# Reshaping a nanobody against sulfurtransferase TusA

The surface that this nanobody covered on the sulfurtransferase TusA was made of two helical stretches and an adjoining loop. A proline, several leucines, an isoleucine and a phenylalanine gave it a hydrophobic character, while lysines along the first helix and a glutamine on the second offered polar partners.

Target sequence: MHIDKEIDTSGLNCPLPILKAKKALNEMSSGQVLKVTATDPGAWRDFEAFARQTGNDLLMQEKTETAFVFALKRR

Starting nanobody: EVQLLESGGGEVQPGGSLRLSCAASGFTFDEYHMSWYRQAPGKQREWVSTIDTDGDAFYAESVKGRFTISRDNAKNTLYLQMSSLRAEDTAVYYCARIDGSDDDSTSPDDFVWGQGTLVTVKP

This is the structural model for those sequences.
């Protein structure tokens, strides 16, 4: 999977990971892929809801030992 | 001076509704993300909802489908419509301003906070 931009929101709590992801996506072109790392337990469901609400495609949603990792395709 | 003043709190029966308001002054309201937080006795302050500068709303899982955040930029006012209230919603509710023009805000210590309004849902 090609990643065009990556942000790390580890240590941040809601709503900051979502707000940072939205800002990053707004700076990107349609079809580009943003990778987001987050540690807030709420981020798992928050990024699902965010993708649905904004129309960005959630291509990847994974757990690591220390974090969650998401890939979002800019609409 | 930047000020946030919450109102609309009170006592309500389970299943009831309340509408909270937060009057903002001293800053360009439409340039900032705005949030509601709450703090129940003996607990840490927890995030409830955020509405960003584009008007997109985000909610904590515990309140999705029951609470609606909105903003009126012409009146510099943030709202929280609460319905289907439960005893666990009892808390002091705080309005918060999050820097929407600068992506460097990383801590609630950088937010501007109101003084809070108490919501009590009777057992």
């Amino acid at each position: 999977m090609h990643i065009d931009k990556e942000i790390d929101t580890s240590g941040l709590n809601c709503p900051l990971p979502i707000l940072k992801a939205k800002k990053a996506l707004n700076e990107m072109s349609s079809g580009q892929v943003l990778k987001v790392t987050a540690t807030d337990p709420g981020a798992w469901r928050d990024f699902e809801a965010f993708a649905r609400q904004t129309g960005n495609d959630l291509l990847m949603q994974e757990k690591t030992e220390t974090a969650f990792v998401f890939a979002l395709k800019r609409r | 001076e930047v000020q946030l003043l919450e109102s609309g709190g009170g006592e309500v029966q389970p299943g009831g509704s309340l509408r909270l308001s937060c009057a903002a002054s001293g800053f360009t309201f439409d340039e900032y993300h705005m949030s509601w937080y709450r703090q129940a006795p003996g607990k840490q302050r927890e995030w409830v909802s955020t509405i960003d500068t584009d008007g997109d709303a985000f909610y904590a899982e515990s309140v999705k489908g029951r609470f609606t955040i909105s903003r009126d930029n012409a009146k510099n006012t943030l709202y929280l419509q609460m319905s289907s209230l439960r005893a666990e919603d009892t808390a002091v509710y705080y309005c918060a301003r999050i820097d929407g023009s600068d992506d460097d805000s990383t801590s609630p210590d950088d937010f501007v906070w109101g003084q809070g309004t108490l919501v009590t849902v009777k057992p």

All structures and binding outcomes here were estimated by computation, and none has been measured. Each step made one or more swaps in the template, meaning the best design so far. Residues are numbered sequentially along each chain, without an antibody scheme.

At the start, the nanobody's CDR2 gathered Asp52, Asp54 and Asp56 around target Lys22 and laid Phe58 against target Ile18 and Phe50. Framework Trp47 covered target Cys14 and Pro15, His33 in CDR1 met target Leu19, and CDR3 reached target Leu12, Pro15, Leu16 and Lys20.

## Step 1: Asp56 to Tyr, Ser101 to Asp, Asp102 to Leu

According to the prediction, the variant with Asp56 to Tyr, Ser101 to Asp and Asp102 to Leu bound better than the starting design, and it became the template. In CDR2, position 56 traded a salt bridge with target Lys22 for packing against target Gln53 and Thr54. In CDR3, where Asp102 had only grazed target Lys23, the leucine lay against target Leu19 and Lys23 and made a backbone hydrogen bond to Lys20.

Position 101 had no steady contact either way, and binder Glu61 lost its salt bridge to target Arg45. The added packing probably outweighed the lost charge pairs, though no single swap could take the credit.

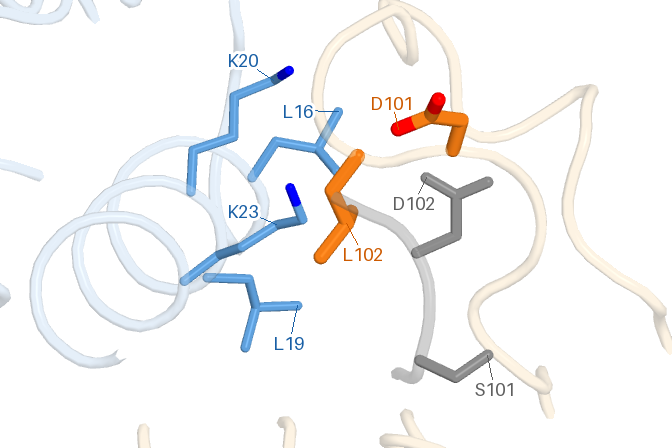
Asp102 to Leu and Ser101 to Asp near target Leu16, Leu19, Lys20 and Lys23, with the old binder laid onto the new pose, old side chains gray, new ones orange and target residues blue. These views use one predicted model apiece and draw its polar contacts as dashes; a bond that most other predictions lack is treated as absent in the text.

## Step 2: Ser105 to Val

Ser105 to Val left predicted affinity about where it was, and the template stayed. The CDR3 serine had skimmed target Leu12, Leu16 and Lys20. Valine settled against Leu16 and made a backbone hydrogen bond to Lys20, while binder Asp101 gained a salt bridge with target Lys23. The contacts did not explain why these additions brought no gain.

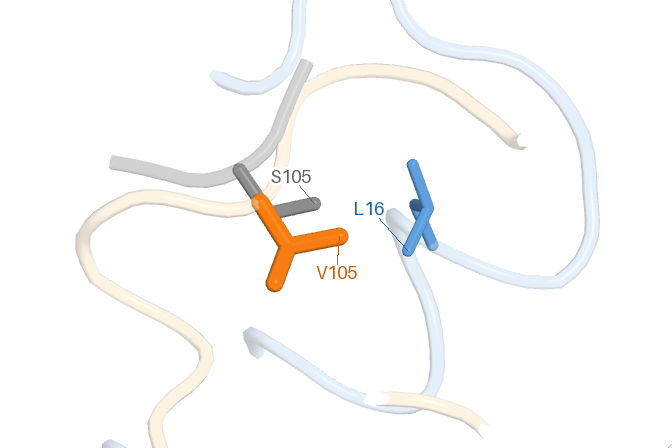
Ser105 to Val beside target Leu16.

## Step 3: Tyr56 to His, Phe58 to Arg

The binder bearing Tyr56 to His and Phe58 to Arg was predicted to engage TusA far less tightly than the template. His56 kept target Gln53 but lost Thr54. Arg58 left target Ile18 and Phe50, instead touching Ala49 and hydrogen bonding to Gln53. Replacing an aromatic ring with a charged group at a hydrophobic patch was a likely cost, although the swaps were not separated.

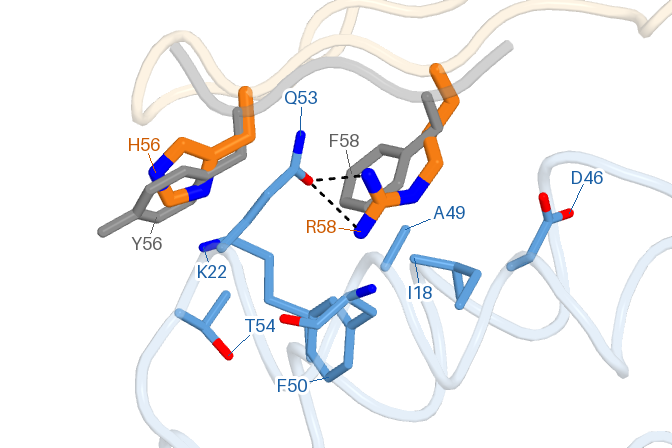
Phe58 to Arg and Tyr56 to His among target residues including Ile18, Ala49, Phe50, Gln53 and Thr54.

## Step 4: Asp52 to Pro, Leu102 to Pro

In the prediction, the variant with Asp52 to Pro and Leu102 to Pro bound worse than the template. Pro52 touched target Leu19 and Lys22 but could not keep the salt bridge, and Pro102 retained target Lys20 and Lys23 while losing Leu19. Binder Phe58 moved off target Phe50 toward Pro15 and Leu19, and binder Ala57 lost its backbone hydrogen bond to target Gln53. The missing charge or proline's backbone constraints could have been responsible.

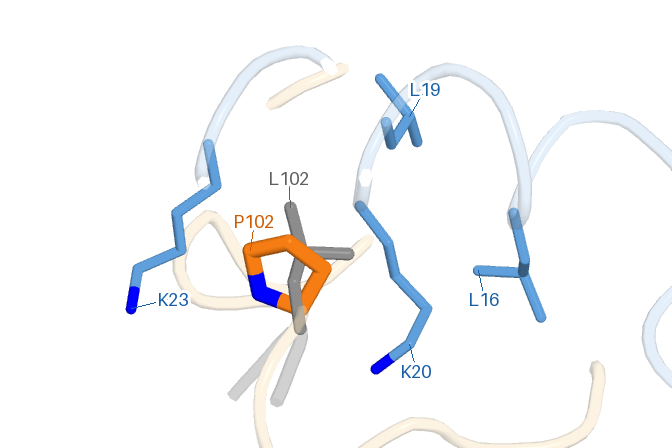
Leu102 to Pro near target Leu16, Leu19, Lys20 and Lys23.

## Step 5: Asp52 to Gln

Asp52 to Gln weakened computed affinity. The longer, neutral side chain rested on target Leu19 and Lys22, with a hydrogen bond to the lysine replacing the salt bridge. Once again binder Ala57 let go of target Gln53 and binder Phe58 of target Phe50, and binder Phe111 also left target Leu16. This isolated swap suggested that a short acid both paired with the lysine and kept CDR2 seated.

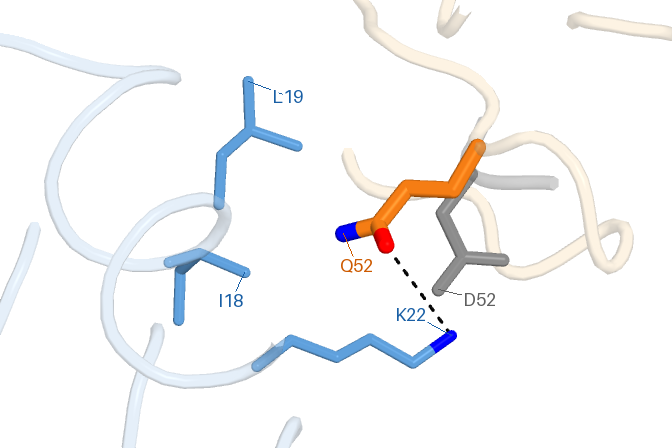
Asp52 to Gln near target Ile18, Leu19 and Lys22.

## Step 6: Ile98 to Leu

With Ile98 to Leu, the modelled binder held the target less tightly than the template did. In the template, this isoleucine at the base of CDR3 leaned on target Leu19, whereas leucine only brushed Pro15 and Leu19. Target Lys23 lost its packing with binder Leu102 but gained a salt bridge with binder Asp101. Since the two side chains are isomers, the position of the branch seemed to matter.

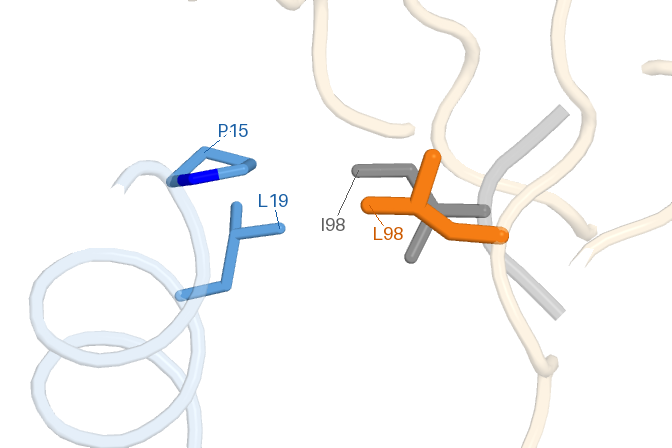
Ile98 to Leu beside target Pro15 and Leu19.

## Step 7: Gly100 to Ala, Leu102 to Asp, Pro108 to Ile

The variant with Gly100 to Ala, Leu102 to Asp and Pro108 to Ile was predicted to bind much like the template, which was retained. Asp102 gave up the leucine's packing and backbone hydrogen bond, Ala100 just reached target Lys23, and position 108 still had no steady partner. New contacts may have compensated, with binder His33, Thr50 and Asp103 meeting target Lys22, Leu19 and Lys23, respectively. In this company, Leu102 was dispensable.

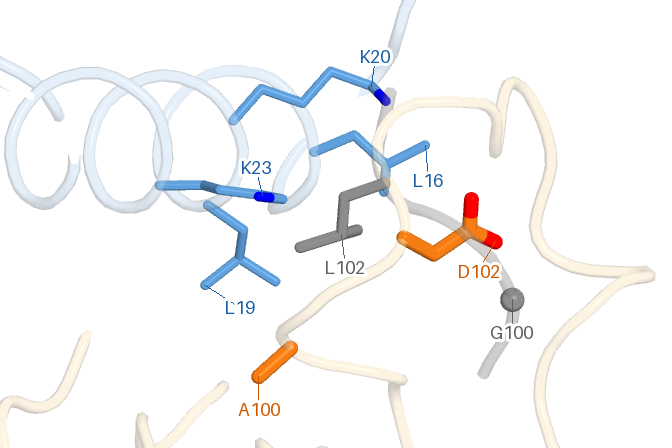
Leu102 to Asp and Gly100 to Ala near target Leu16, Leu19, Lys20 and Lys23.

## Step 8: Ser35 to Phe

Ser35 to Phe lowered predicted affinity. The small CDR1 serine had hardly reached target Pro15, and the ring pressed on both Pro15 and Leu19. Other contacts appeared too, but binder Ile98 lost target Leu19 and binder Phe111 lost target Leu16. The added bulk appeared to displace CDR3 packing that was worth more than its replacement.

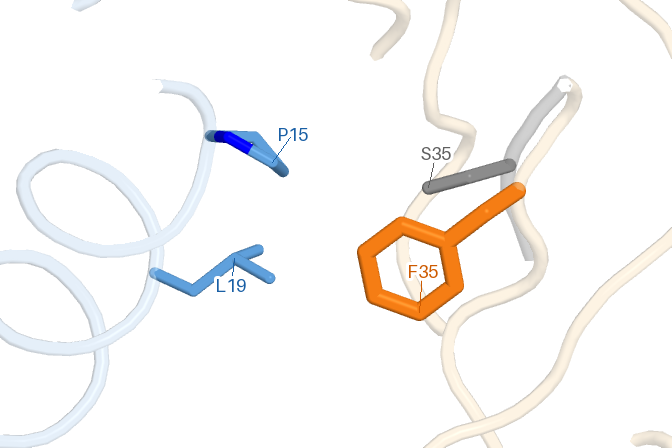
Ser35 to Phe beside target Pro15 and Leu19.

## Step 9: His33 to Tyr, Leu102 to Asp, Ser105 to Glu

The binder carrying His33 to Tyr, Leu102 to Asp and Ser105 to Glu engaged TusA far less tightly in the prediction. Tyr33 stayed on target Leu19, Asp102 had no steady contact, and Glu105 only grazed target Lys20. Binder Tyr56 also lost target Gln53. Neither new acid found a salt bridge, despite the nearby lysines. Because Asp102 had been tolerated in step 7, the other swaps or the combination probably contributed.

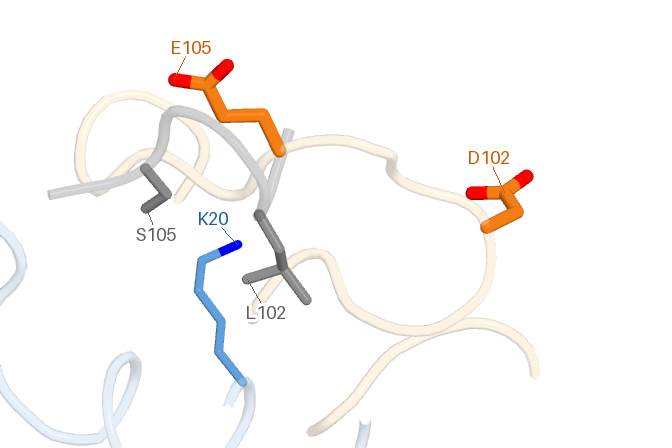
Leu102 to Asp and Ser105 to Glu near target Lys20, with the old binder laid onto the new pose.

## Step 10: Tyr59 to Asn

By the computed estimate, the Tyr59 to Asn variant bound about as well as the template, and it was not adopted. Both side chains made only glancing contact with target Asp46, consistent with a peripheral CDR2 position that contributed little.

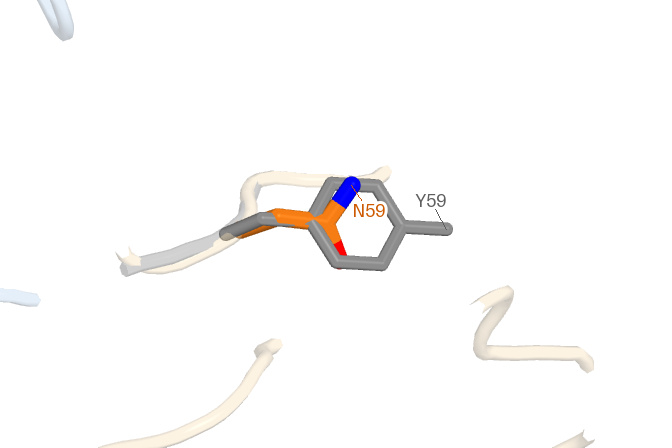
Tyr59 to Asn, with no target residue close enough to be drawn.

## Step 11: Thr50 to Trp, Asp52 to Trp

Thr50 to Trp with Asp52 to Trp sharply weakened predicted affinity. In the template, these residues had covered target Pro15 and paired with target Lys22, respectively. The variant could not be placed reliably on TusA, so its contacts could not be interpreted. Crowding by two indole rings and loss of the acid were plausible causes.

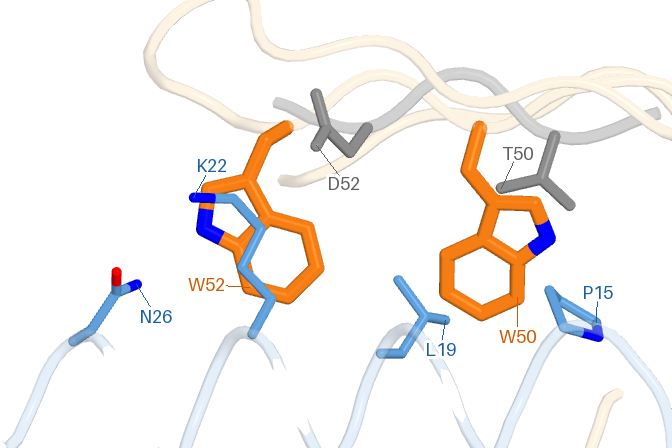
Asp52 to Trp and Thr50 to Trp with target Pro15, Leu19, Lys22 and Asn26.

## Step 12: Asp103 to Pro, Ser105 to Arg

The binder bearing Asp103 to Pro and Ser105 to Arg was expected to hold TusA about as tightly as the template, which stayed. Pro103 kept the backbone hydrogen bond to target Lys20 but lost the salt bridge with Lys23, and Arg105 found no lasting partner. A new backbone hydrogen bond from binder Asp101 to target Lys23 may have offset the loss.

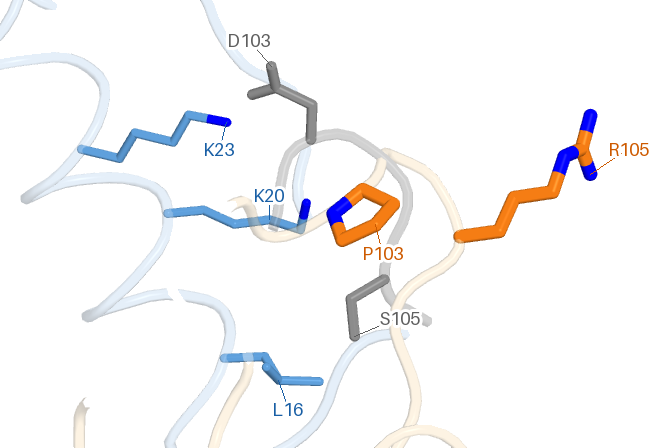
Asp103 to Pro and Ser105 to Arg near target Leu16, Lys20 and Lys23.

## Step 13: Thr106 to Ser

According to the prediction, the Thr106 to Ser variant bound much as the template did, and it was set aside. Threonine had lightly touched target Leu12 and Leu16, and serine sat more closely against Leu16. The methyl group apparently mattered little here.

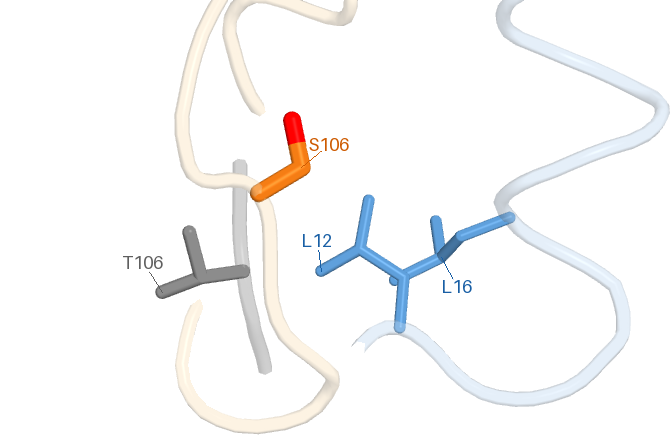
Thr106 to Ser beside target Leu12 and Leu16.

## Step 14: His33 to Leu

His33 to Leu greatly reduced computed affinity. Leucine still met target Leu19, but the surrounding contacts changed. Binder Thr50 shifted from target Pro15 to Leu19, binder Ile98 lost target Leu19, and binder Phe111 lost target Leu16. The flat, polar histidine may have fitted among its neighbors in a way that leucine could not, even opposite a hydrophobic partner.

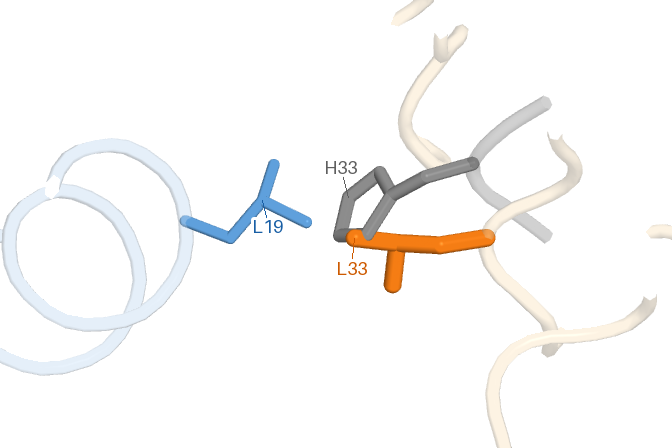
His33 to Leu beside target Leu19.

## Step 15: Ala57 to Thr, Ser105 to Val

The binder with Ala57 to Thr and Ser105 to Val was predicted to engage the target more tightly, and it became the template. Thr57 preserved the backbone hydrogen bond to target Gln53, while Val105 again lay against target Leu16 and made a backbone hydrogen bond to Lys20.

Valine alone had been neutral in step 2, so the gain depended on Thr57, either by itself or together with Val105. Threonine added no contact, though its beta branching may have steadied the local backbone.

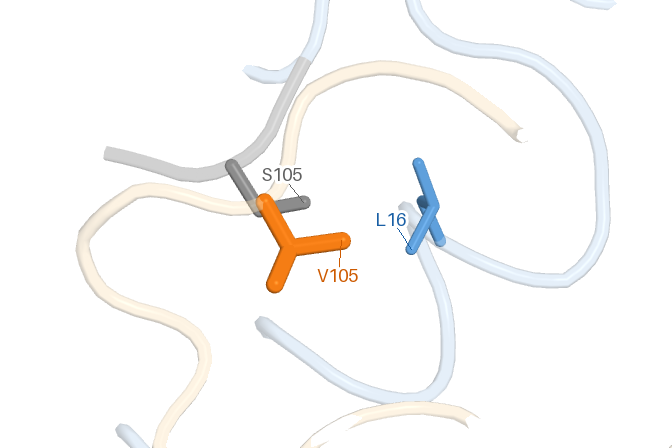
Ser105 to Val next to target Leu16.

## Step 16: Asp99 to Pro

The Asp99 to Pro variant bound better in the prediction and was carried forward as the template. Neither residue made steady contact with TusA, but farther along CDR3, Thr106 now rested on target Leu12. The effect was presumably indirect, perhaps because proline restricted the loop to a shape that suited the surface.

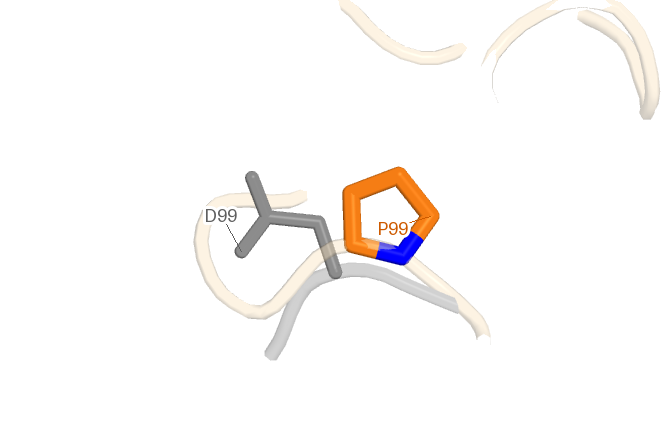
Asp99 to Pro, with no target residue near enough to be drawn.

## Step 17: Asp52 to Glu, Tyr56 to Leu

Asp52 to Glu with Tyr56 to Leu weakened predicted affinity. Glu52 kept the salt bridge to target Lys22 and added packing against Leu19 and Lys22. Leu56 kept target Gln53 and Thr54 and also reached Lys22. These contacts did not account for the decline, which could have reflected the longer acid, the missing aromatic ring or both.

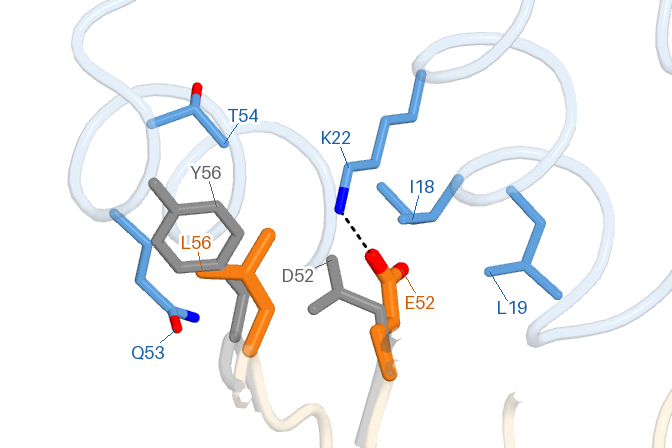
Tyr56 to Leu and Asp52 to Glu near target Ile18, Leu19, Lys22, Gln53 and Thr54.

## Step 18: Tyr56 to Asp, Leu102 to Asp

With Tyr56 to Asp and Leu102 to Asp, the modelled binder held TusA far less tightly than the template did. Both swaps restored starting residues. Asp56 regained its salt bridge to target Lys22 but left Gln53 and Thr54, Asp102 lost target Leu19 and Lys20, and binder Asp103 lost its salt bridge to target Lys23. As in step 1, this pair of positions seemed better served by packing than by extra negative charge.

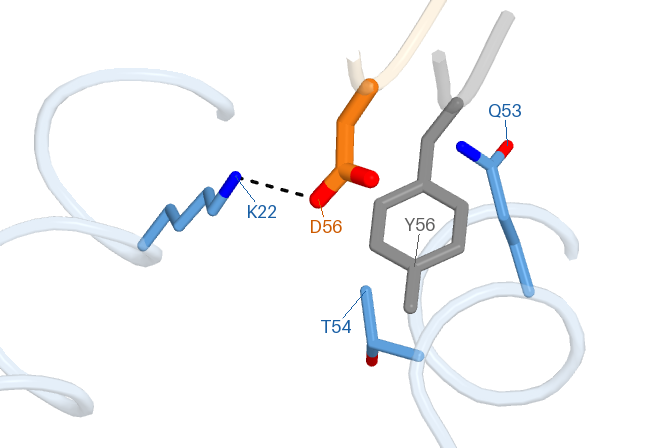
Tyr56 to Asp near target Lys22, Gln53 and Thr54.

## Step 19: His33 to Val, Phe58 to Leu

The variant with His33 to Val and Phe58 to Leu was predicted to bind about as well as the template, which was kept. Val33 remained on target Leu19, and Leu58 held target Ile18 while exchanging Ala49 and Phe50 for Pro15. Binder Tyr56 spread onto target Lys22 and Phe50, possibly balancing contacts lost by binder Thr57, Ile98 and Thr106. Neither replaced ring was essential in this combination, so the result of step 14 was unlikely to reflect hydrophobicity alone.

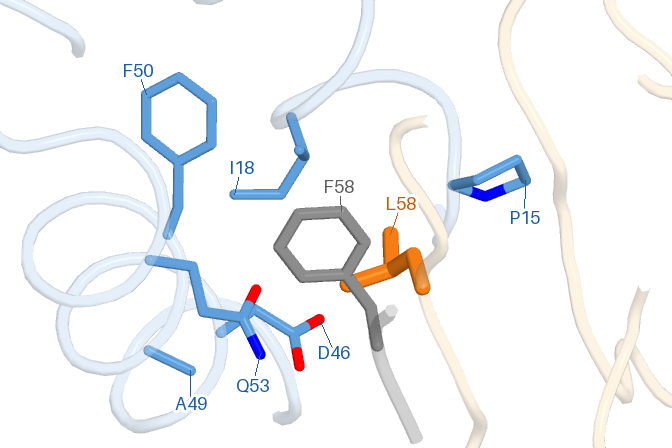
Phe58 to Leu among target Pro15, Ile18, Asp46, Ala49, Phe50 and Gln53.

## The final design

The best design was the template from step 16, with a confidently modelled interface and far better predicted binding than the start. It carried Asp56 to Tyr, Ala57 to Thr, Asp99 to Pro, Ser101 to Asp, Asp102 to Leu and Ser105 to Val.

Final sequence: EVQLLESGGGEVQPGGSLRLSCAASGFTFDEYHMSWYRQAPGKQREWVSTIDTDGYTFYAESVKGRFTISRDNAKNTLYLQMSSLRAEDTAVYYCARIPGDLDDVTSPDDFVWGQGTLVTVKP

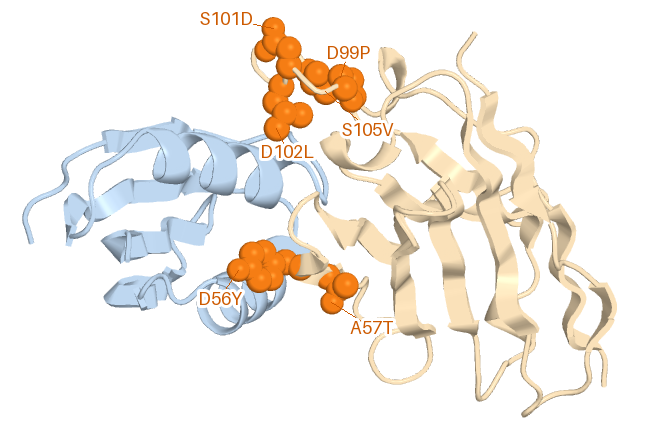
The whole final complex, with the target pale blue, the binder pale orange and the side chains that differ from the start as orange spheres.

## What TusA wanted from a binder

The predictions favored closely fitted cover over the target's loop and first helix. Binder Trp47 and Thr50 covered target Pro15, binder His33, Ile98 and Leu102 surrounded target Leu19, and binder Val105 and Phe111 met target Leu16. Shape appeared to count for more than added hydrophobicity, since leucine at binder position 33 or 98 and phenylalanine at 35 each lowered predicted affinity.

In CDR2, they favored a short acid at position 52, joining Asp54 at target Lys22. Beside it they favored tyrosine at 56 over target Gln53 and Thr54, threonine at 57 in the presence of Val105, and a hydrophobic residue at 58 against target Ile18. In CDR3, proline at 99 helped without a steady contact of its own, while binder positions 59, 103 and 106 tolerated the swaps tried.

The predictions disfavored every variant that replaced Asp52, along with the combinations that put tryptophans at binder positions 50 and 52 or arginine at 58. They also gave no support to adding acids simply because TusA presented lysines, least of all when the packing at binder positions 56 and 102 was given up together.